# Side-chain swaps in a minibinder against a Streptomyces ADP-ribosylglycohydrolase family protein

Target sequence: MIDVPPAALDSLYGLAFGDAFGDRWFGILRRDGDAALAARTLPREHPWRWSDDTAQALVLVRELAEGGGTVDQDRLALRLAAAYAADTHRGYGASMHDVLRRIGAGEPWREVVAGQFGGQGSWGNGAAMRAAPLGAWHAADLDVVVEQAARQGMVSHHHPEAVAGAVAVALAAAHATRSRGGPRPARPDFLRAVAERLPDSDVRSGVLVAARMPDHTSVRH

Starting binder: GDEEIREAIKEYIEASIKFFEDVRDDPGVTDPELKEFLSEATSNTKNILELLEFVKNIDLERFLKELTNYMDEAVAIIKAFLGIN

Folding the sequences together gives this model.
């Protein structure tokens, strides 16, 4: 058993208990139980699966705890592959199925990941969502957040945009952690703070565009 | 004390996993959307068990509160699919 910093544990709780079901399933509750209509509107080729984010986040937190706050990439690769092998039905994307199966079969992760297609602008969410507890863990040192989020992301996604996405999520979690107990920053200020330390990327440009857009809807927390 | 509370929570999680599996595997449950939800709930509840088993400094009272809310929401979703109260 390991000790996890409280802020990282709070982030894990959000993934495991609060965000696990997502808006799709809560939408079914609010819709007076018309399951036939809900089933007809749900995409079949992109199932609403969310449990892999939590499983991957748990693996990453375990790695951070046993690595003294840092990621050993060889060890993380093997742990992700082992968690995948233990339950392949957690809603992993096609790219993650291929990568984690091959690493588990003994292929070196650097070679497996280097062979990924950096497809038609796709940068995948898998490496990004698991990075939130890492950002919360290292909230006191944003340079460590950037470094370690990138290191963990590269284990499964070599495309620079996927890595930038993981860094963005980790920085967002870090800034959220730093703001706890005080006033919430305005959305434009929050997004500009996230963008400040992002590598040059389409992700960074998108965050800056979002920071300039009018706030038409409030997301209450 | 805390070891007894932790074991009781573990047993509750394990019972919850079995409940989700039993409903999913029931011959009368044929809705593919409900089966997909139950498979996701089963997998994620196993994630929650792992969290309890490897994190030492869990606030067990808060953890149980979060788990109870999670299970209440999951059961409500199942009831909505099945059309029961």
């Amino acid at each position: 058993m390991i000790d996890v910093p409280p802020a990282a544990l709070d982030s894990l709780y959000g993934l495991a208990f609060g965000d696990a079901f997502g808006d799709r399933w809560f939408g079914i509750l609010r819709r007076d139980g018309d399951a036939a209509l809900a089933a007809r509107t749900l995409p079949r080729e992109h199932p609403w699966r969310w449990s892999d984010d939590t499983a991957q986040a748990l693996v990453l937190v375990r790695e951070l705890a046993e690595g003294g706050g840092t990621v050993d990439q060889d060890r993380l690769a093997l742990r992700l592959a082992a968690a995948y092998a233990a339950d392949t039905h957690r809603g992993y994307g096609a790219s993650m199925h291929d990568v984690l199966r091959r690493i588990g079969a003994g292929e070196p992760w650097r070679e497996v990941v280097a062979g990924q297609f950096g497809g038609q602008g796709s940068w995948g969410n898998g490496a990004a969502m698991r990075a939130a507890p890492l950002g919360a863990w290292h909230a006191a040192d944003l340079d460590v957040v950037v470094e370690q989020a990138a290191r963990q992301g590269m284990v499964s996604h070599h495309h620079p945009e996927a890595v930038a996405g993981a860094v963005a999520v980790a920085l967002a979690a870090a800034h959220a952690t730093r703001s706890r107990g005080g006033p919430r920053p305005a959305r434009p200020d929050f997004l500009r703070a996230v963008a400040e330390r992002l590598p040059d990327s389409d992700v960074r440009s998108g965050v800056l565009v979002a920071a300039r857009m009018p706030d038409h809807t409030s997301v209450r927390h | 004390g805390d070891e007894e509370i932790r074991e009781a929570i573990k047993e509750y999680i394990e019972a919850s996993i079995k409940f989700f599996e039993d409903v999913r595997d029931d011959p009368g449950v044929t809705d593919p959307e409900l089966k997909e939800f139950l498979s996701e709930a089963t997998s994620n509840t196993k994630n929650i068990l792992e969290l309890l088993e490897f994190v030492k400094n869990i606030d067990l009272e808060r953890f149980l509160k979060e788990l109870t809310n999670y299970m209440d929401e999951a059961v409500a979703i199942i009831k909505a699919f099945l059309g029961i109260n």

The site combines a hydrophobic helical surface on the target (Tyr13, Ala16, Phe17, Phe21, Leu58), a polar patch (Ser51, Thr54, Asp87, Arg90) and the N-terminal segment (Met1 to Val4). The binder meets it mainly with helices 2 and 3 and the loop between them.

All structures and binding effects here are computed, not measured. Each variant is compared with the baseline, meaning the best design so far.

## 1. S43I + K56H

Once S43I + K56H is made, the binder is predicted to grip the target far more loosely than the starting baseline. Binder Ser43, on helix 2, hydrogen-bonds to target Asp87. Isoleucine cannot, and just rests against target His89 and Arg90. In the loop, His56 keeps the backbone bond to target Ile2 but loses the packing Lys56 had there. Either swap could be responsible.

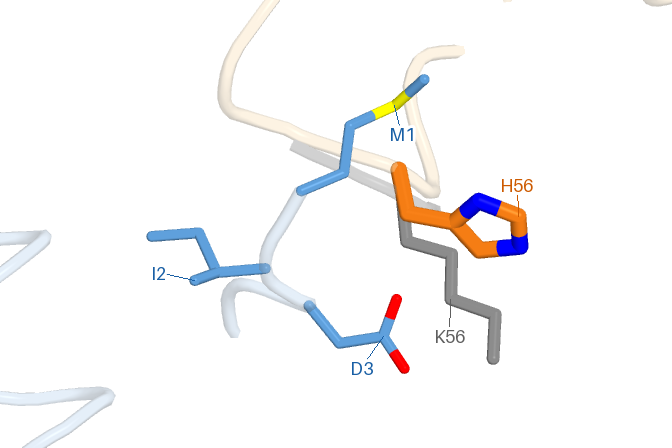
K56H beside target Met1, Ile2 and Asp3, with the old side chain gray, the new one orange and target residues blue. The close-ups each come from a single predicted structure, whose polar contacts are dashed; a bond that most other predictions lack is treated as absent in the text.

## 2. S43V

S43V strongly disfavors predicted binding. Valine touches target Ser51 and Arg90 but, like isoleucine, has no hydroxyl for Asp87. This swap stands alone, so both variants suggest that a branched hydrocarbon is a poor substitute for serine's hydrogen bond.

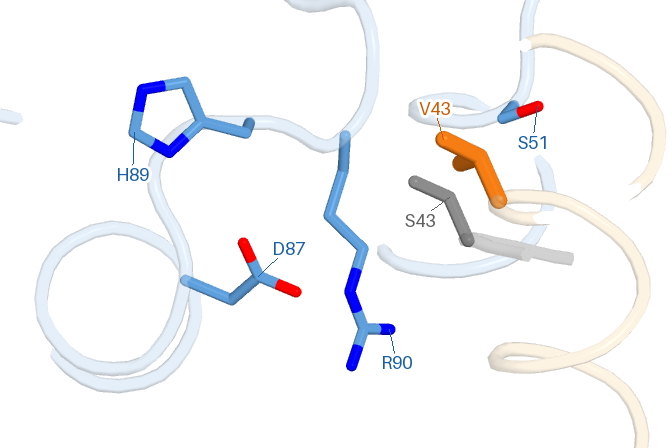
S43V with target Ser51, Asp87, His89 and Arg90.

## 3. N44F + A80S

For N44F + A80S, predicted binding points sharply downward. Binder Asn44, in the middle of helix 2, hydrogen-bonds to the backbone of target Ala16, while Ala80 on helix 3 only grazes target Leu29. The variant cannot be placed reliably. I suspect the bulky ring, which cannot replace that bond, though the pair leaves this unproven.

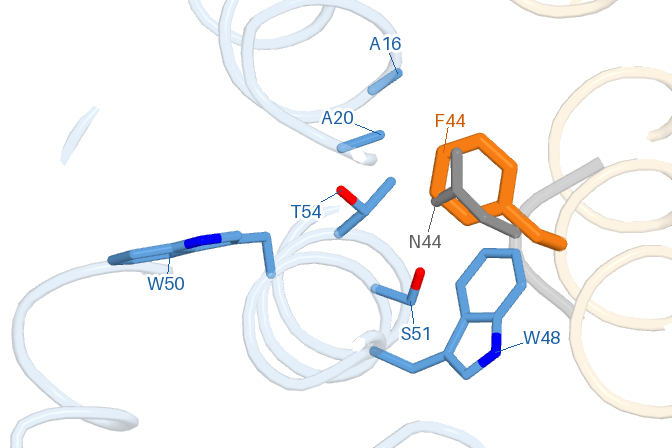
N44F with target Ala16, Trp50, Ser51 and Thr54.

## 4. F37R + I48W

F37R + I48W renders the binder much less potent in the prediction. On helix 2, Phe37 lies against target Phe21 and Trp25, and Ile48 against target Ala16 and Phe17. No trustworthy binding mode emerges. A charge among aromatics or an oversized ring could each explain that.

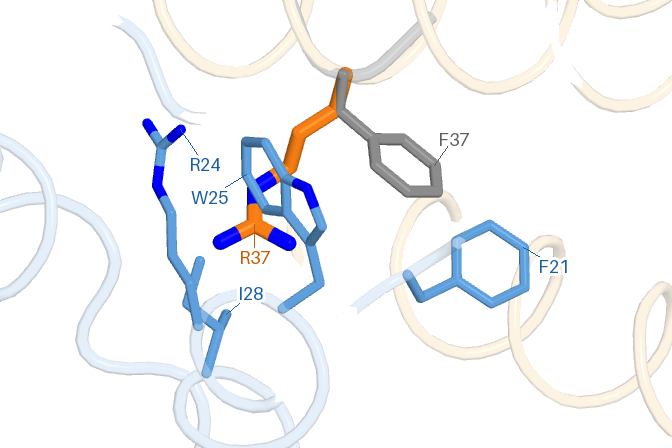
F37R, laid onto the earlier pose, with target Phe21, Arg24, Trp25 and Ile28.

## 5. E53D + L67D

The computed outcome of E53D + L67D is a large loss of binding. Binder Glu53 hardly reaches target Met1, whereas Leu67 on helix 3 helps cover target Phe17. The variant's position is uncertain, but a carboxylate against that ring seems the likelier problem.

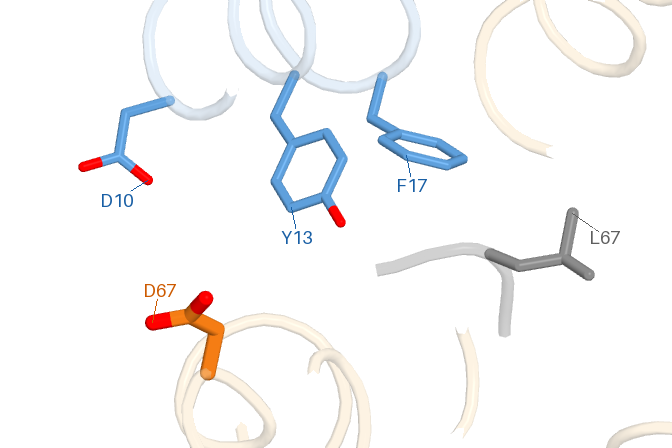
L67D, laid onto the earlier pose, with target Asp10, Tyr13 and Phe17.

## 6. E3A + E66K

With E3A + E66K, the binder is expected to hold the target more tightly. Position 3, on helix 1, has no lasting contact before or after. On helix 3, Glu66 touches target Phe17, and Lys66 reaches Tyr13 as well. Lysine's long hydrocarbon stem can lie along rings, and its charge may suit nearby target Asp19, although neither swap is tested alone. Both enter the baseline.

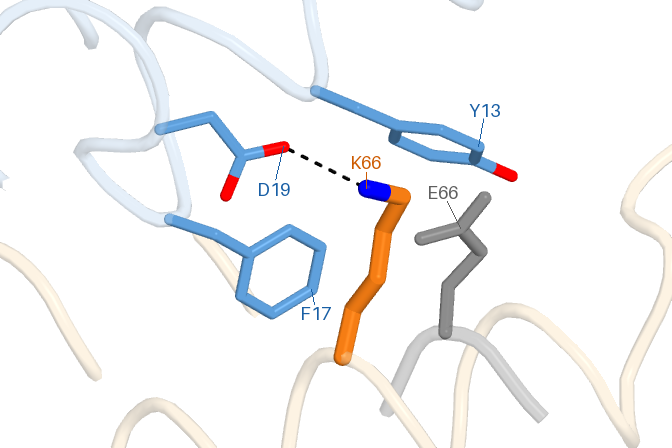
E66K with target Tyr13, Phe17 and Asp19.

## 7. L51E

L51E weighs heavily against predicted binding. Binder Leu51, on helix 2, sits between target Tyr13 and Leu58, and with glutamate the model finds no dependable placement. Burying a charge among hydrophobic side chains probably costs too much.

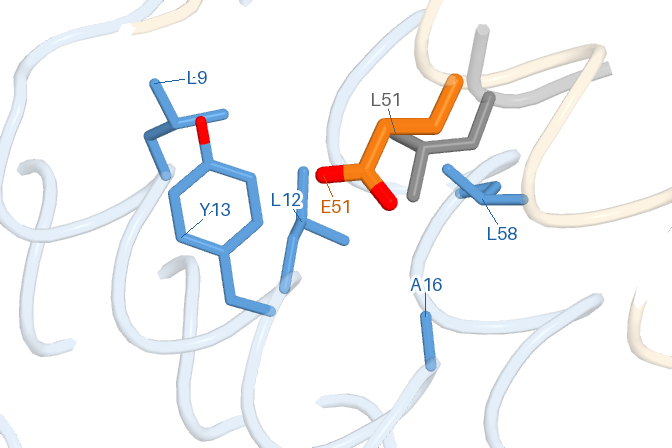
L51E with target Leu9, Leu12, Tyr13, Ala16 and Leu58.

## 8. I48L + F54H

I48L + F54H sends computed binding steeply down. Binder Leu48 keeps isoleucine's contacts with target Ala16 and Phe17. At the end of helix 2, His54 retains the backbone bond to target Ile2 but loses phenylalanine's packing with target Ile2, Leu58 and Arg62. Binder Val55 also leaves target Leu9. The contacts implicate the smaller, more polar histidine without clearing I48L.

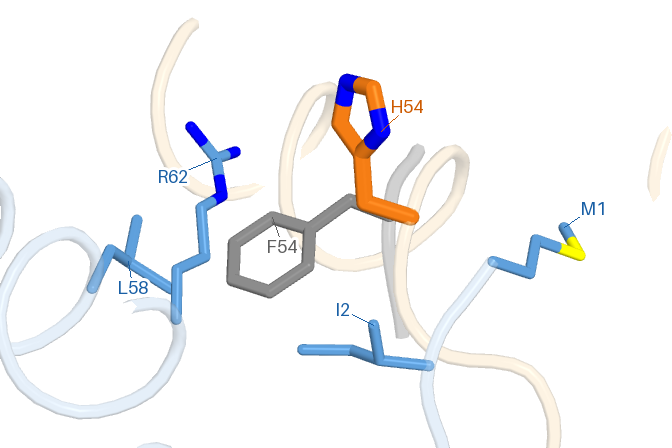
F54H with target Met1, Ile2, Leu58 and Arg62.

## 9. N44Q

N44Q makes the binder more potent in the model. Binder Asn44 hydrogen-bonds to target Trp50 and the Ala16 backbone. Gln44 gives up Trp50, keeps Ala16, and adds bonds to target Thr54 and the Leu15 backbone. The extra methylene apparently brings the amide within reach of these partners. N44Q is carried forward.

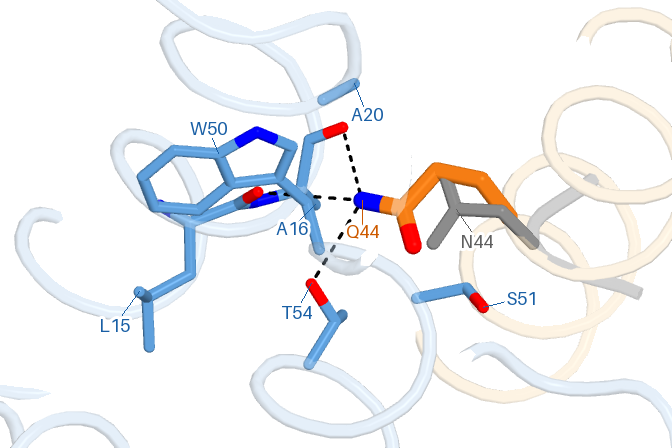
N44Q with target Leu15, Ala16, Trp50, Ser51 and Thr54.

## 10. N47Q + F54S

The predicted result of N47Q + F54S is a major loss of binding. Binder Asn47, on helix 2, hydrogen-bonds to target Arg90 and the Ser51 backbone. Gln47 bonds to the backbone of target Thr54 and Ala55 instead. Binder Ser54 gains a hydrogen bond to target Arg62 but loses the ring's packing, and binder Glu40 loses its bonds to target Ser51 and Gly91. Either swap may contribute, and the new bonds evidently do not compensate.

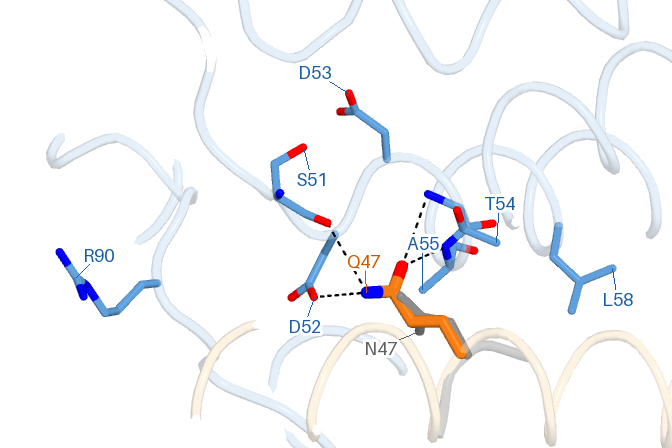
N47Q with target Ser51, Thr54, Ala55 and Arg90.

## 11. L51S + A74Q

Once L51S + A74Q is in place, the modelled grip is looser than the baseline's. Binder Ser51 still touches target Tyr13 but no longer Leu58, and Gln74 on helix 3 loses alanine's contact with target Phe21. Elsewhere, binder Glu40 rearranges its contacts and Gln44 loses its bond to target Leu15. A small neutral residue at 51 may be less disruptive than a charge while still leaving a gap, though A74Q clouds the comparison.

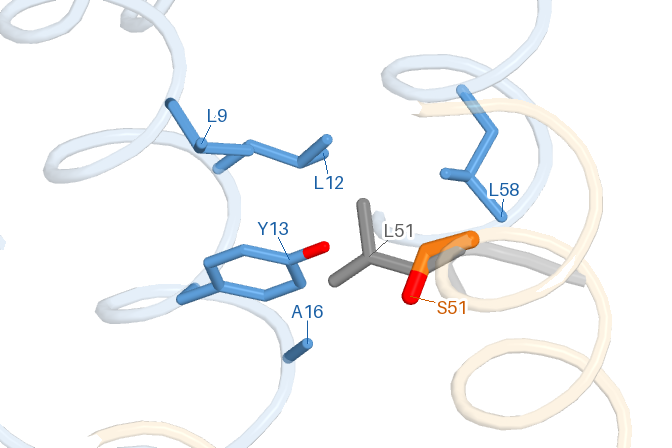
L51S with target Leu9, Leu12, Tyr13, Ala16 and Leu58.

## 12. A41D + K56V

A41D + K56V is strongly unfavorable for computed binding. Binder Ala41, on helix 2, has no regular target partner, while Lys56 runs along target Met1 and Ile2. The model cannot settle on a complex. Aspartate may disturb the helix or valine the loop, but the contacts do not decide it.

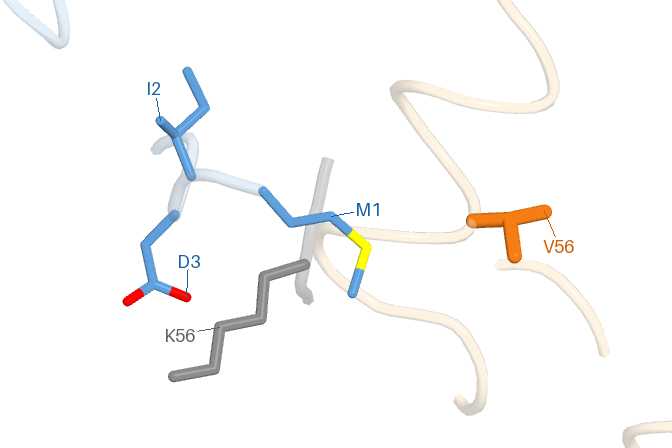
K56V, laid onto the earlier pose, with target Met1, Ile2 and Asp3.

## 13. Q44F

For Q44F, the predicted direction is far downward. Phenylalanine removes the amide that bonds to target Leu15, Ala16 and Thr54, and no reliable placement remains. This isolates what variant 3 suggested: the position seems to need a slim polar side chain.

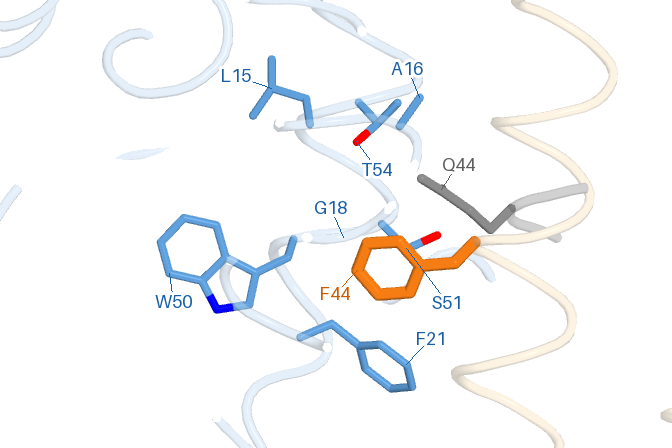
Q44F with target Leu15, Ala16, Trp50, Ser51 and Thr54.

## 14. F54M + R62K

F54M + R62K raises the binder's predicted potency. In the baseline, binder Phe54 touches target Ile2 and Arg62, and Met54 also reaches target Leu58 and Val61. Unlike histidine or serine, methionine is both hydrophobic and flexible, which may help it fit. On helix 3, binder Lys62 preserves arginine's salt bridge to target Asp10 and its contact with Tyr13. Binder Lys66 gains a salt bridge to target Asp19, while Lys56 loses some packing with target Ile2. The credit cannot be divided, and both swaps join the baseline.

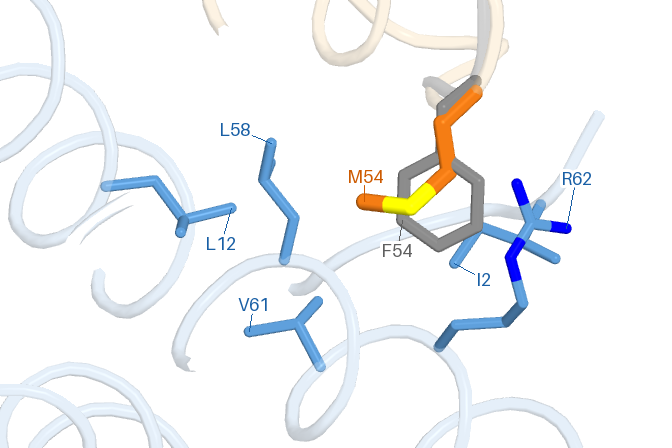
F54M with target Ile2, Leu58, Val61 and Arg62.

## 15. E7Q

The expected outcome of E7Q is no real change in binding. Neither side chain at this helix 1 position makes steady contact with the target. The salt bridge from binder Lys66 to target Asp19 disappears, hinting that it is dispensable. The baseline stays.

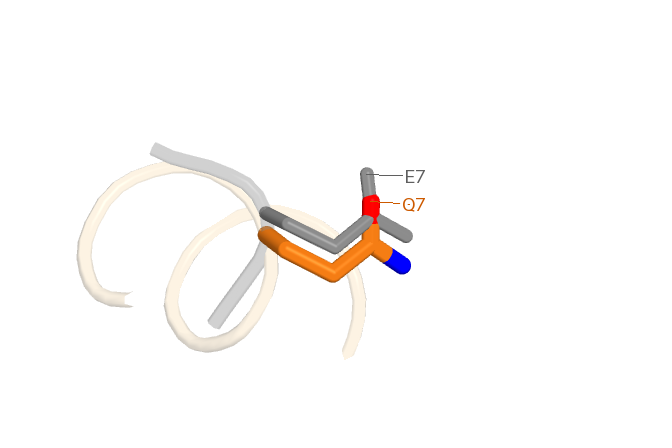
E7Q, with no target residue close enough to draw.

## 16. L51K + F81L

With L51K + F81L, the binder is predicted to hold on far more weakly. Binder Leu51 loses its place between target Tyr13 and Leu58 to a charged residue, while Phe81 on helix 3 only brushes target Trp48 in the baseline. The model offers no convincing complex. Given L51E, lysine is the likelier cause.

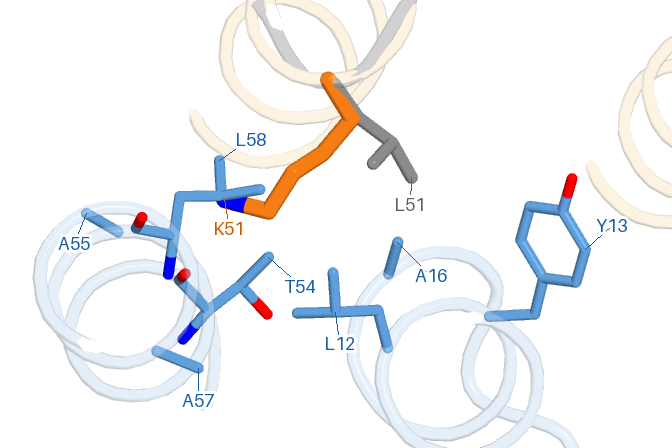
L51K, laid onto the earlier pose, with target Leu12, Tyr13, Ala16 and Leu58.

## What this target wants from a binder

The best design is variant 14, carrying E3A + N44Q + F54M + R62K + E66K. It is predicted to bind far better than the start, with a confidently modelled interface.

Final binder: GDAEIREAIKEYIEASIKFFEDVRDDPGVTDPELKEFLSEATSQTKNILELLEMVKNIDLEKFLKKLTNYMDEAVAIIKAFLGIN

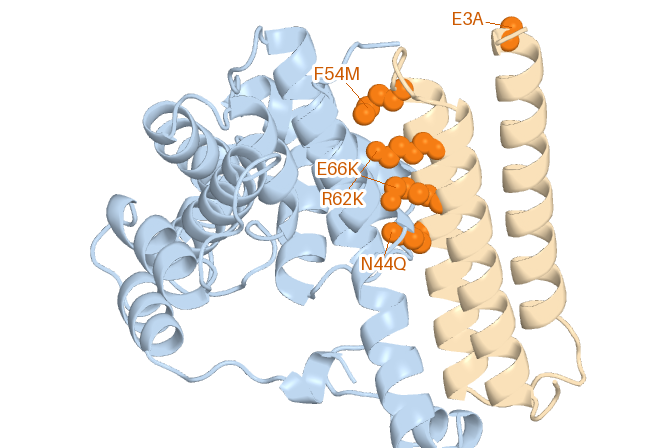
The final complex, target pale blue and binder pale orange, with side chains that differ from the start as orange spheres.

The predictions favor precise hydrogen bonding from helix 2. The clearest cases are binder Gln44, reaching target Thr54 and the Leu15 and Ala16 backbone, and binder Ser43, reaching target Asp87. Binder Glu40 and Asn47 complete this network around target Ser51.

They also favor hydrophobic cover beside it: binder Leu51 between target Tyr13 and Leu58, Ile48 and Leu67 on target Phe17, Phe37 on target Phe21, and Met54 near target Leu58 and Val61. Of these, only position 51 is tested alone. The best design also keeps backbone bonds from binder 54 and 56 to target Ile2, with lysines at 62 and 66 facing target Asp10 and Asp19.

The models argue against branched hydrophobics at binder position 43, phenylalanine at 44 and charge at 51. Paired swaps suggest, less firmly, avoiding polar residues at 54, charges at 37 and 67, and tryptophan at 48.